Nanobody design against a Leptospira DUF3630 family protein

The target was a DUF3630 family protein from Leptospira, possibly a single domain of it.

Target sequence: MLNKYMEVIISSKSDLVTFNLVAKLLLQNFEIEFISKTNGLDQSYYDFIFQKNKYTLHREHFIGISLLYEIENEDIVQLVKKIKNNILE

Starting nanobody, numbered sequentially along the chain: QVQLVEYGGGSVQAGGYLRLSCVASGSLSIFISAGWYRQAPGKERELVASINSSGRTGYADSVKGRFTISRDNAKNTVYLQMNSLKPEDTAVYYCAAYRPGGANTEYWGQGTQVTVSS

Backbone model:
Amino acid sequence: MLNKYMEVIISSKSDLVTFNLVAKLLLQNFEIEFISKTNGLDQSYYDFIFQKNKYTLHREHFIGISLLYEIENEDIVQLVKKIKNNILE
Amino acid sequence: QVQLVEYGGGSVQAGGYLRLSCVASGSLSIFISAGWYRQAPGKERELVASINSSGRTGYADSVKGRFTISRDNAKNTVYLQMNSLKPEDTAVYYCAAYRPGGANTEYWGQGTQVTVSS
């Protein structure tokens, strides 16, 4: 199966409190803004650009929280490290 | 504009099976996730199964072990295989998908009726 998107798993937790904490960490520690926000009961999708690459912060009730992106890059490492150092697993 | 259309609904006796198809009029690869929802009479719509762009799947507890979501990007189709059907599975089933970064981010099909009789 060919996938357009790469995924890095952030948390197995899928609650909005955890998701909002992750979103806040991104805003506070990186020069980003969310260019699209979609929130539902079961899923949330926050799109942003960092260092010219597009990312989606995704929450899905049964899967958890992840970052999805199209282009392999080294910038993902610093995003993930900052998030994971500051959330409970 | 991409459209989602559900196929495969119908009536079946308890213990039976059905396979739903959600056919996109364009490429499925633009979506970071797709899923199946259902709505029974008098109840709220609920997520049943989801599959993301990396192939990870999630299921509601009520369907785990009985339902399987999958997708075939070559056919632009998302499937829901429903085995060991119960009367409680009776509902209208909707396909939905999410595309980041566009004017329209959420896409929904029209729904297909599944009826499971005792």

All structures and outcomes described here are computational predictions, not experimental measurements.

Round 1 made Ser53Asn/Gly101Thr in the nanobody and ranked lower than the start. Ser53 in CDR2 had lain against target Tyr5 with a backbone hydrogen bond to target Asn3, while the backbone of Gly101 in CDR3 had bonded to target Asp47. The variant gave no reliable pose, leaving the cause unclear.

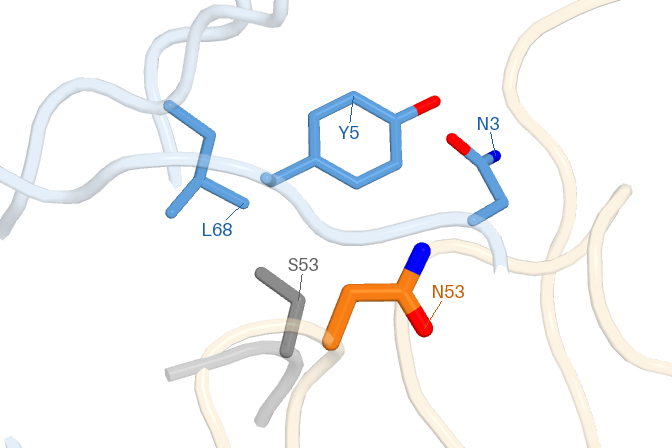
Ser53Asn near target Asn3, Tyr5 and Leu68, with the old side chain gray, the new one orange and target residues blue. Only one of the repeated predictions is pictured each time, with dashes for its possible hydrogen bonds; the text follows the consensus of the predictions, so the two can differ.

Round 2, Asn52Leu/Tyr59Phe, ranked higher and became the running best. In CDR2, Asn52 had hydrogen-bonded to target Glu7, whereas leucine packed against target His58 and Ile63. Residue 59 only grazed target Phe62 before and after. Covering nonpolar surface with leucine probably outweighed the lost bond, although neither mutation was tested alone.

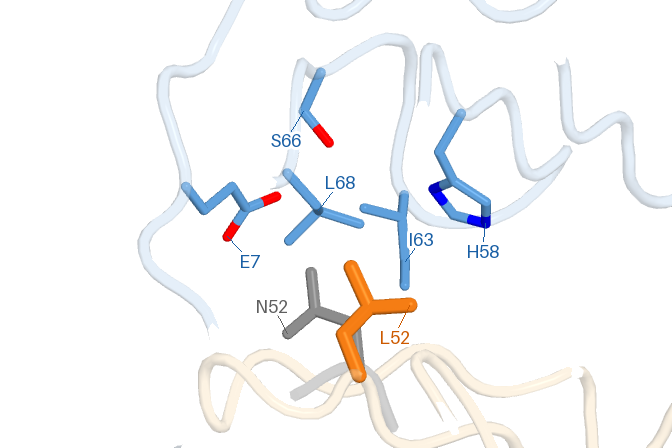
Asn52Leu near target Glu7, His58 and Ile63.

Phe59Val/Gly101Asn, in round 3, ranked about level with the running best and was not kept. Val59 still only brushed target Phe62. Asn101 retained the backbone bond to target Asp47 and added packing there, without evident benefit.

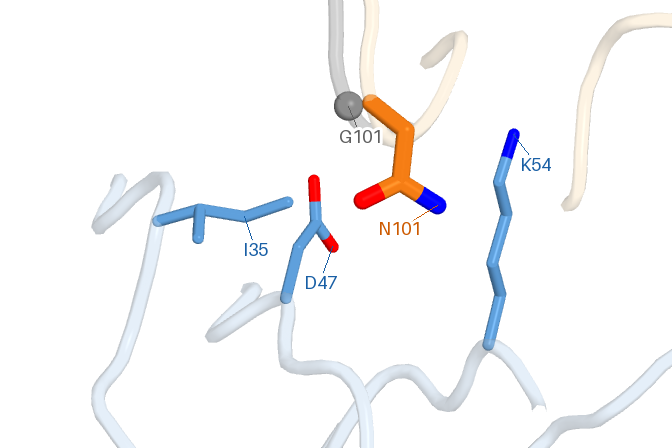
Gly101Asn near target Ile35, Asp47 and Lys54.

Round 4 tried Phe31Ser/Phe59His/Tyr98Lys, which ranked far lower and could not be placed with confidence. Both phenylalanines had been marginal contacts, but Tyr98 in CDR3 had rested on target Thr38 and Tyr45 and hydrogen-bonded to target Asp47. Replacing its flat ring with a flexible, charged chain was a plausible cause.

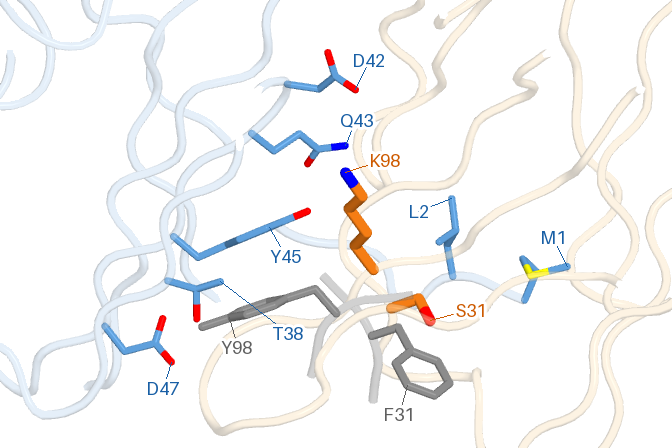
Tyr98Lys and Phe31Ser, with target Met1, Thr38, Tyr45 and Asp47.

Gly58Asp/Gly101His also ranked far lower in round 5, with no dependable pose. The nanobody's Gly58 had sat just within reach of target Glu60, Phe62 and Ile63, so aspartate may have brought crowding and a repelling charge. Histidine might also have disturbed the backbone bond from residue 101 to target Asp47.

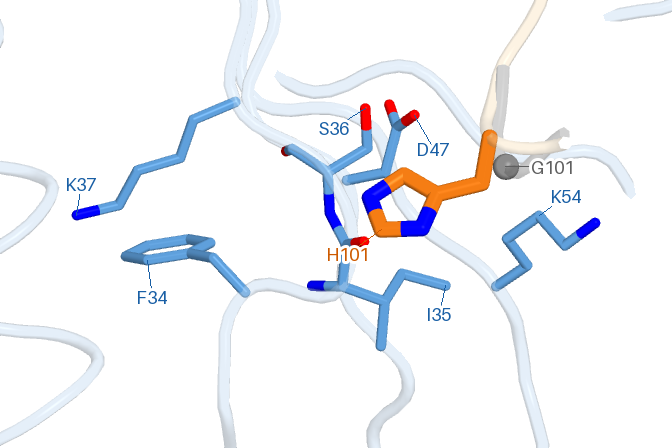
Gly101His laid onto the earlier design's pose, near target Ile35, Asp47 and Lys54.

In round 6, Pro100Tyr/Asn104Trp ranked higher and was carried forward. Pro100 in CDR3 had touched target Tyr5. The larger tyrosine reached target Ile35, Asp47, Lys54 and Tyr55 and hydrogen-bonded to the backbone of target Phe48. Nanobody Ala24, Ile30 and Phe31 also picked up target Met1. Residue 104 had no steady contact in either form, suggesting that tyrosine's reach mattered more at this stage.

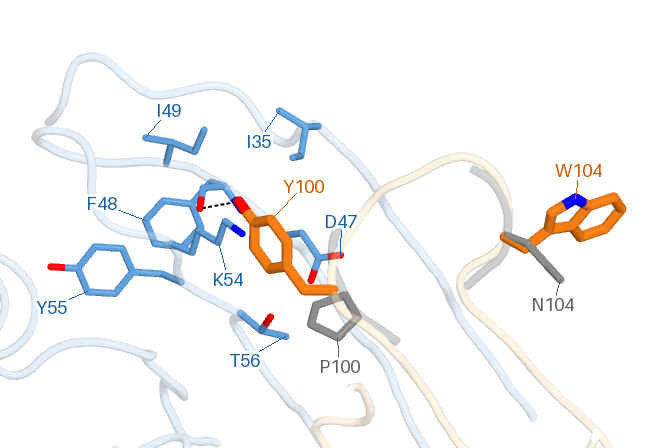
Pro100Tyr and Asn104Trp, with target Ile35, Asp47, Phe48, Lys54 and Tyr55.

Round 7 introduced Ser33Ala/Ser53Thr and ranked far lower. In CDR1, alanine still packed on target Tyr45 but lacked the hydroxyl that had bonded to it. Thr53 stayed against target Tyr5 but lost serine's hydrogen bond to target Asn3, and the contacts with target Met1 disappeared. Both serines may have served as compact polar anchors.

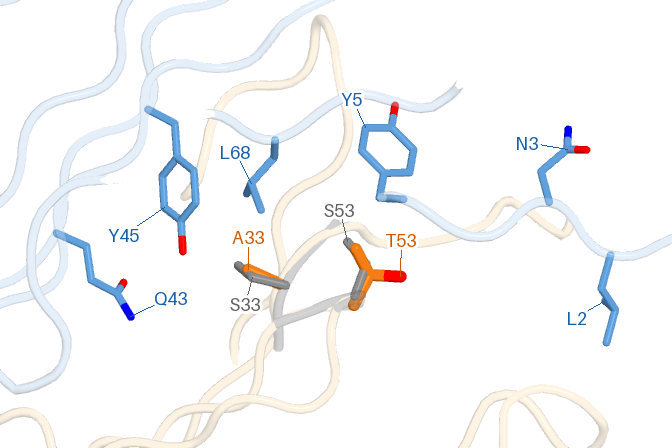
Ser53Thr and Ser33Ala, with target Asn3, Tyr5, Gln43 and Tyr45.

Ser50Tyr/Glu106Gln ranked far lower in round 8, and its pose was uncertain. Ser50 in CDR2 had hydrogen-bonded to target Glu60, and Glu106 in CDR3 had leaned on target Thr38. Glutamine is close to glutamate in size, so an oversized ring at position 50 seemed the likelier problem.

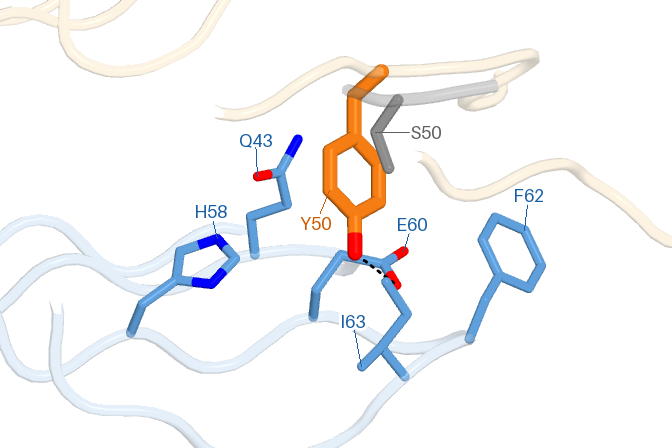
Ser50Tyr near target His58, Glu60, Phe62 and Ile63.

Round 9, Ser53Leu/Tyr98Leu, ranked far lower too, without a trustworthy pose. Leucine side chains could form neither Ser53's hydrogen bond to target Asn3 nor Tyr98's to target Asp47. Hydrophobic bulk was apparently a poor substitute at one or both sites.

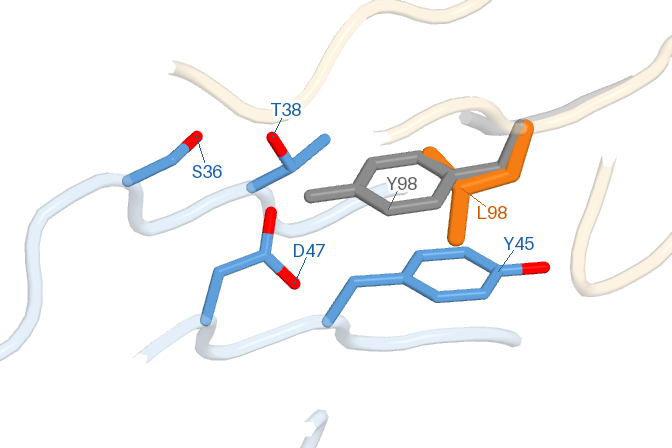
Tyr98Leu laid onto the earlier design's pose, near target Thr38, Tyr45 and Asp47.

With Ser33Gly/Phe59Gln, round 10 fell far lower in rank. Glycine lost both the hydrogen bond and the packing with target Tyr45, while Gln59 remained at the fringe of target Phe62. The CDR1 backbone bonds to target Met1 also went. The result again suggested a need for serine's hydroxyl at position 33.

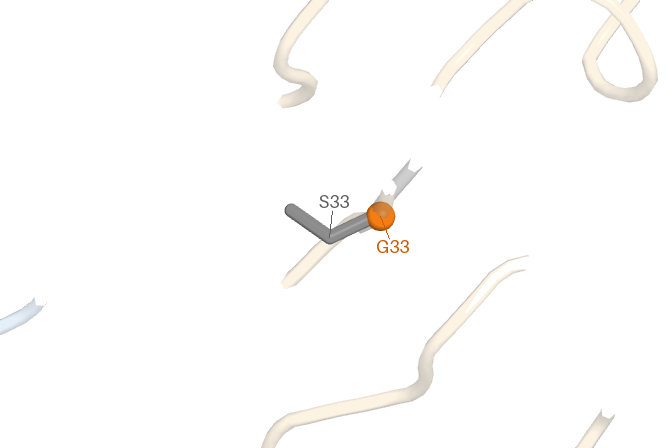
Ser33Gly with the old binder laid onto the new pose and no target residue close enough to draw.

Round 11 combined Phe31Tyr/Ile51Phe and ranked lower. Phe31 in CDR1 had packed on target Met1 and made backbone bonds to it and to target Asn3, whereas tyrosine only skimmed target Tyr5. In CDR2, Phe51 lost isoleucine's contact with target Leu2. Either larger side chain could have loosened the fit around the target's N-terminus.

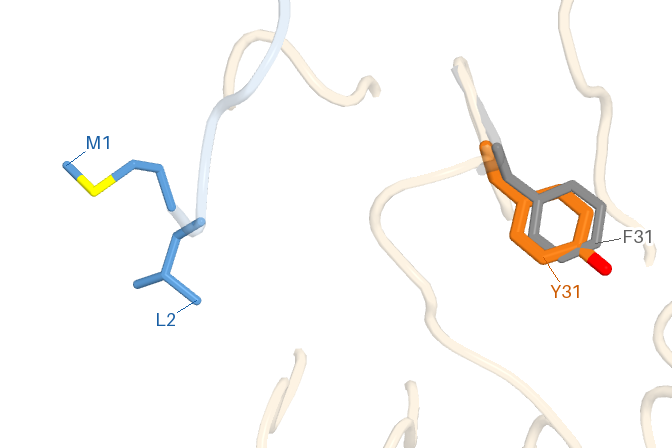
Phe31Tyr near target Met1 and Leu2.

Phe31Leu/Ser33Leu, in round 12, ranked far lower. Leu31 kept only glancing contact with the target's N-terminal stretch. Leu33 gave up the hydrogen bond to target Tyr45 and packed against target Glu60, placing a nonpolar group beside a carboxylate, probably a poor exchange.

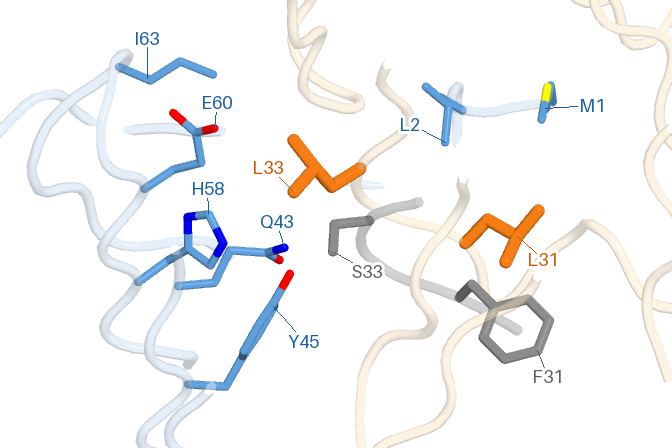
Ser33Leu and Phe31Leu, with target Met1, Leu2, Tyr45 and Glu60.

Round 13 tested Ile51Val/Tyr100His, which ranked far lower. Val51 no longer reached target Leu2. His100 bonded to target Tyr5 and still touched target Lys54, but lost the rest of tyrosine's patch around target Asp47. The pose shifted and the contacts with target Met1 were lost, possibly because the shorter side chains no longer spanned the same surface.

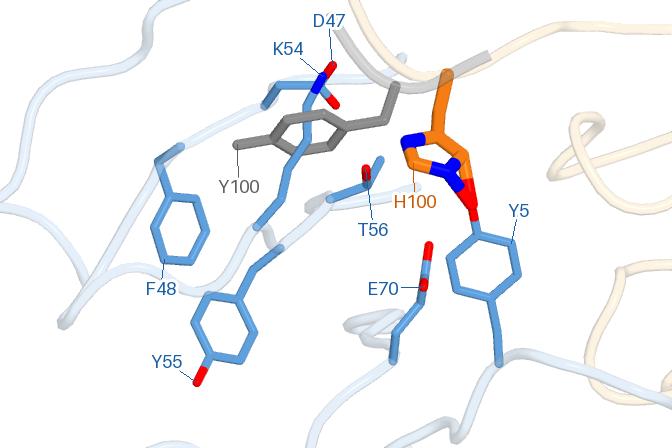
Tyr100His near target Tyr5, Asp47, Phe48 and Lys54.

In round 14, Ile32Val/Ser50Asn/Glu106Ile ranked higher and became the running best. Asn50 kept the hydrogen bond to target Glu60, added one to the backbone of target His61, and packed on target Glu60 and Ile63. Val32 in CDR1 stayed on target Tyr5 but traded target Tyr45 and Thr56 for Leu68. Ile106 lost the contact with target Thr38.

The nanobody settled into a shifted pose, with Ser33 bonding to target Glu60 and framework Tyr37 to target Asp42. The richer polar network probably helped, though no single mutation could be credited. The contacts with target Met1 vanished here as well, so they were not essential to a high rank.

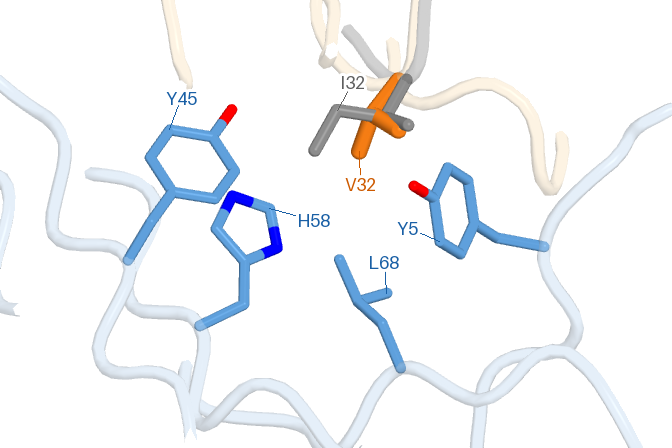
Ile32Val with the old binder laid onto the new pose, near target Tyr5, Tyr45 and Leu68.

Round 15, Leu28Ile/Ile30Ser/Gly101Lys, left the rank essentially unchanged and was not adopted. Nanobody residues 28 and 101 had no steady contact before or after, and Ser30 gave up isoleucine's packing on target Lys4. These positions appeared to contribute little in this pose.

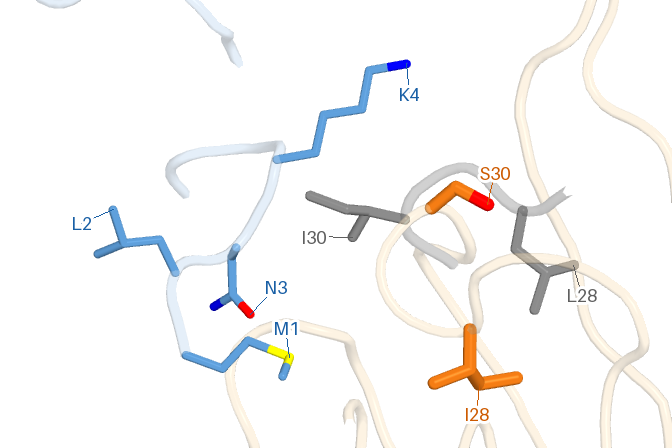
Ile30Ser and Leu28Ile beside target Met1, Leu2, Asn3 and Lys4.

Leu52Ile/Gly58Leu/Phe59Ile ranked far lower in round 16. Residue 52 exchanged target His58, Glu60 and Ile63 for Phe62, Leu58 pressed on target His61 and Phe62, and Ile59 made no steady contact. The pose moved, breaking the bonds from Ser33 to target Glu60 and from Tyr37 to target Gln43. Bulk at 58 or altered branching at 52 may have displaced CDR2.

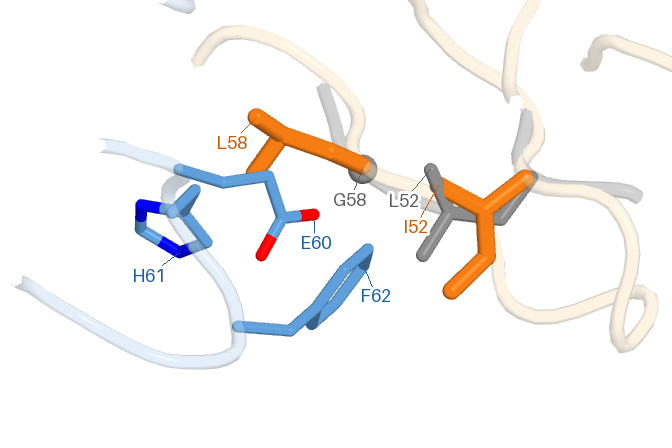
Leu52Ile and Gly58Leu with the old binder laid onto the new pose, near target Glu60, His61 and Phe62.

Round 17 made Ser53Pro/Gly58Thr and ranked lower. Proline replaced the hydrogen bond to target Asn3 with packing on target Tyr5, Tyr45 and Leu68. Thr58 bonded to target Glu60 and packed on target Phe62. The pose shifted, however, and Ser33 and Tyr37 lost the same bonds as in round 16, which the new contacts apparently did not repay.

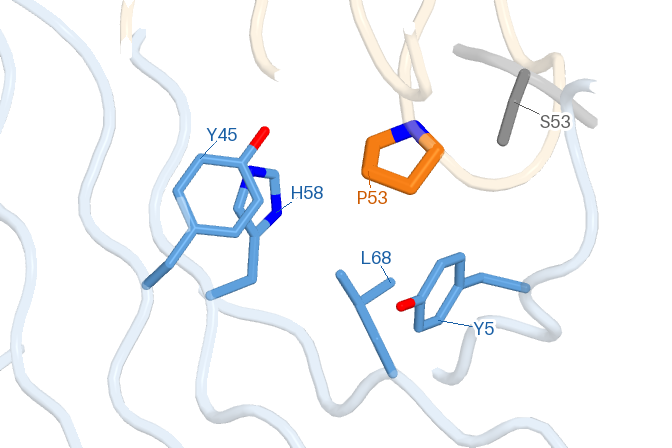
Ser53Pro with the old binder laid onto the new pose, near target Tyr5, Tyr45 and Leu68.

The best design overall came from round 14 and carried Ile32Val/Ser50Asn/Asn52Leu/Tyr59Phe/Pro100Tyr/Asn104Trp/Glu106Ile. It ranked far higher than the start and had a confidently predicted interface. In its pose, Trp104 had found a role, packing on target Tyr5, Thr38, Tyr45 and Thr56 and bonding to target Asp47, while Tyr100 bonded to target Lys54.

Final sequence: QVQLVEYGGGSVQAGGYLRLSCVASGSLSIFVSAGWYRQAPGKERELVANILSSGRTGFADSVKGRFTISRDNAKNTVYLQMNSLKPEDTAVYYCAAYRYGGAWTIYWGQGTQVTVSS

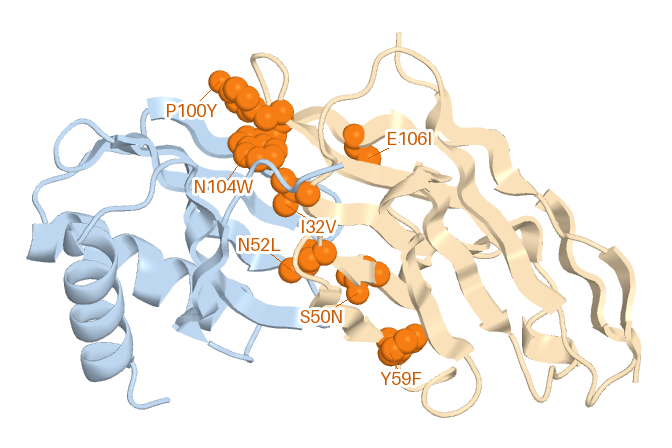
The whole final complex, with the target pale blue, the nanobody pale orange and side chains that differ from the start as orange spheres.

For this target, the predictions favored compact hydrogen-bonding side chains at nanobody positions 33 and 50, serine and asparagine facing target Glu60, with Leu52 covering target His58 and Ile63 alongside. They favored large aromatics at 98, 100 and 104, across the strands bearing target Tyr45, Asp47 and Lys54, and a modest nonpolar residue at 32 against target Tyr5 and Leu68. The best model also had Ser53 bonding to target Asn3, Ser54 and Arg56 engaging target Glu7, and framework Tyr37 and Leu47 meeting target Asp42, with Leu47 and Ala60 on target Phe62.

The predictions disfavored replacing Ser33, Ser53, Gly58 or Tyr98, putting a bulky ring at 50, or shortening Tyr100. Changes to Phe31 and Ile51 also appeared only in lower-ranked designs. Positions 28, 30, 59 and 101 tolerated some substitutions. Because every round changed several residues, these preferences are inferences from combinations of mutations.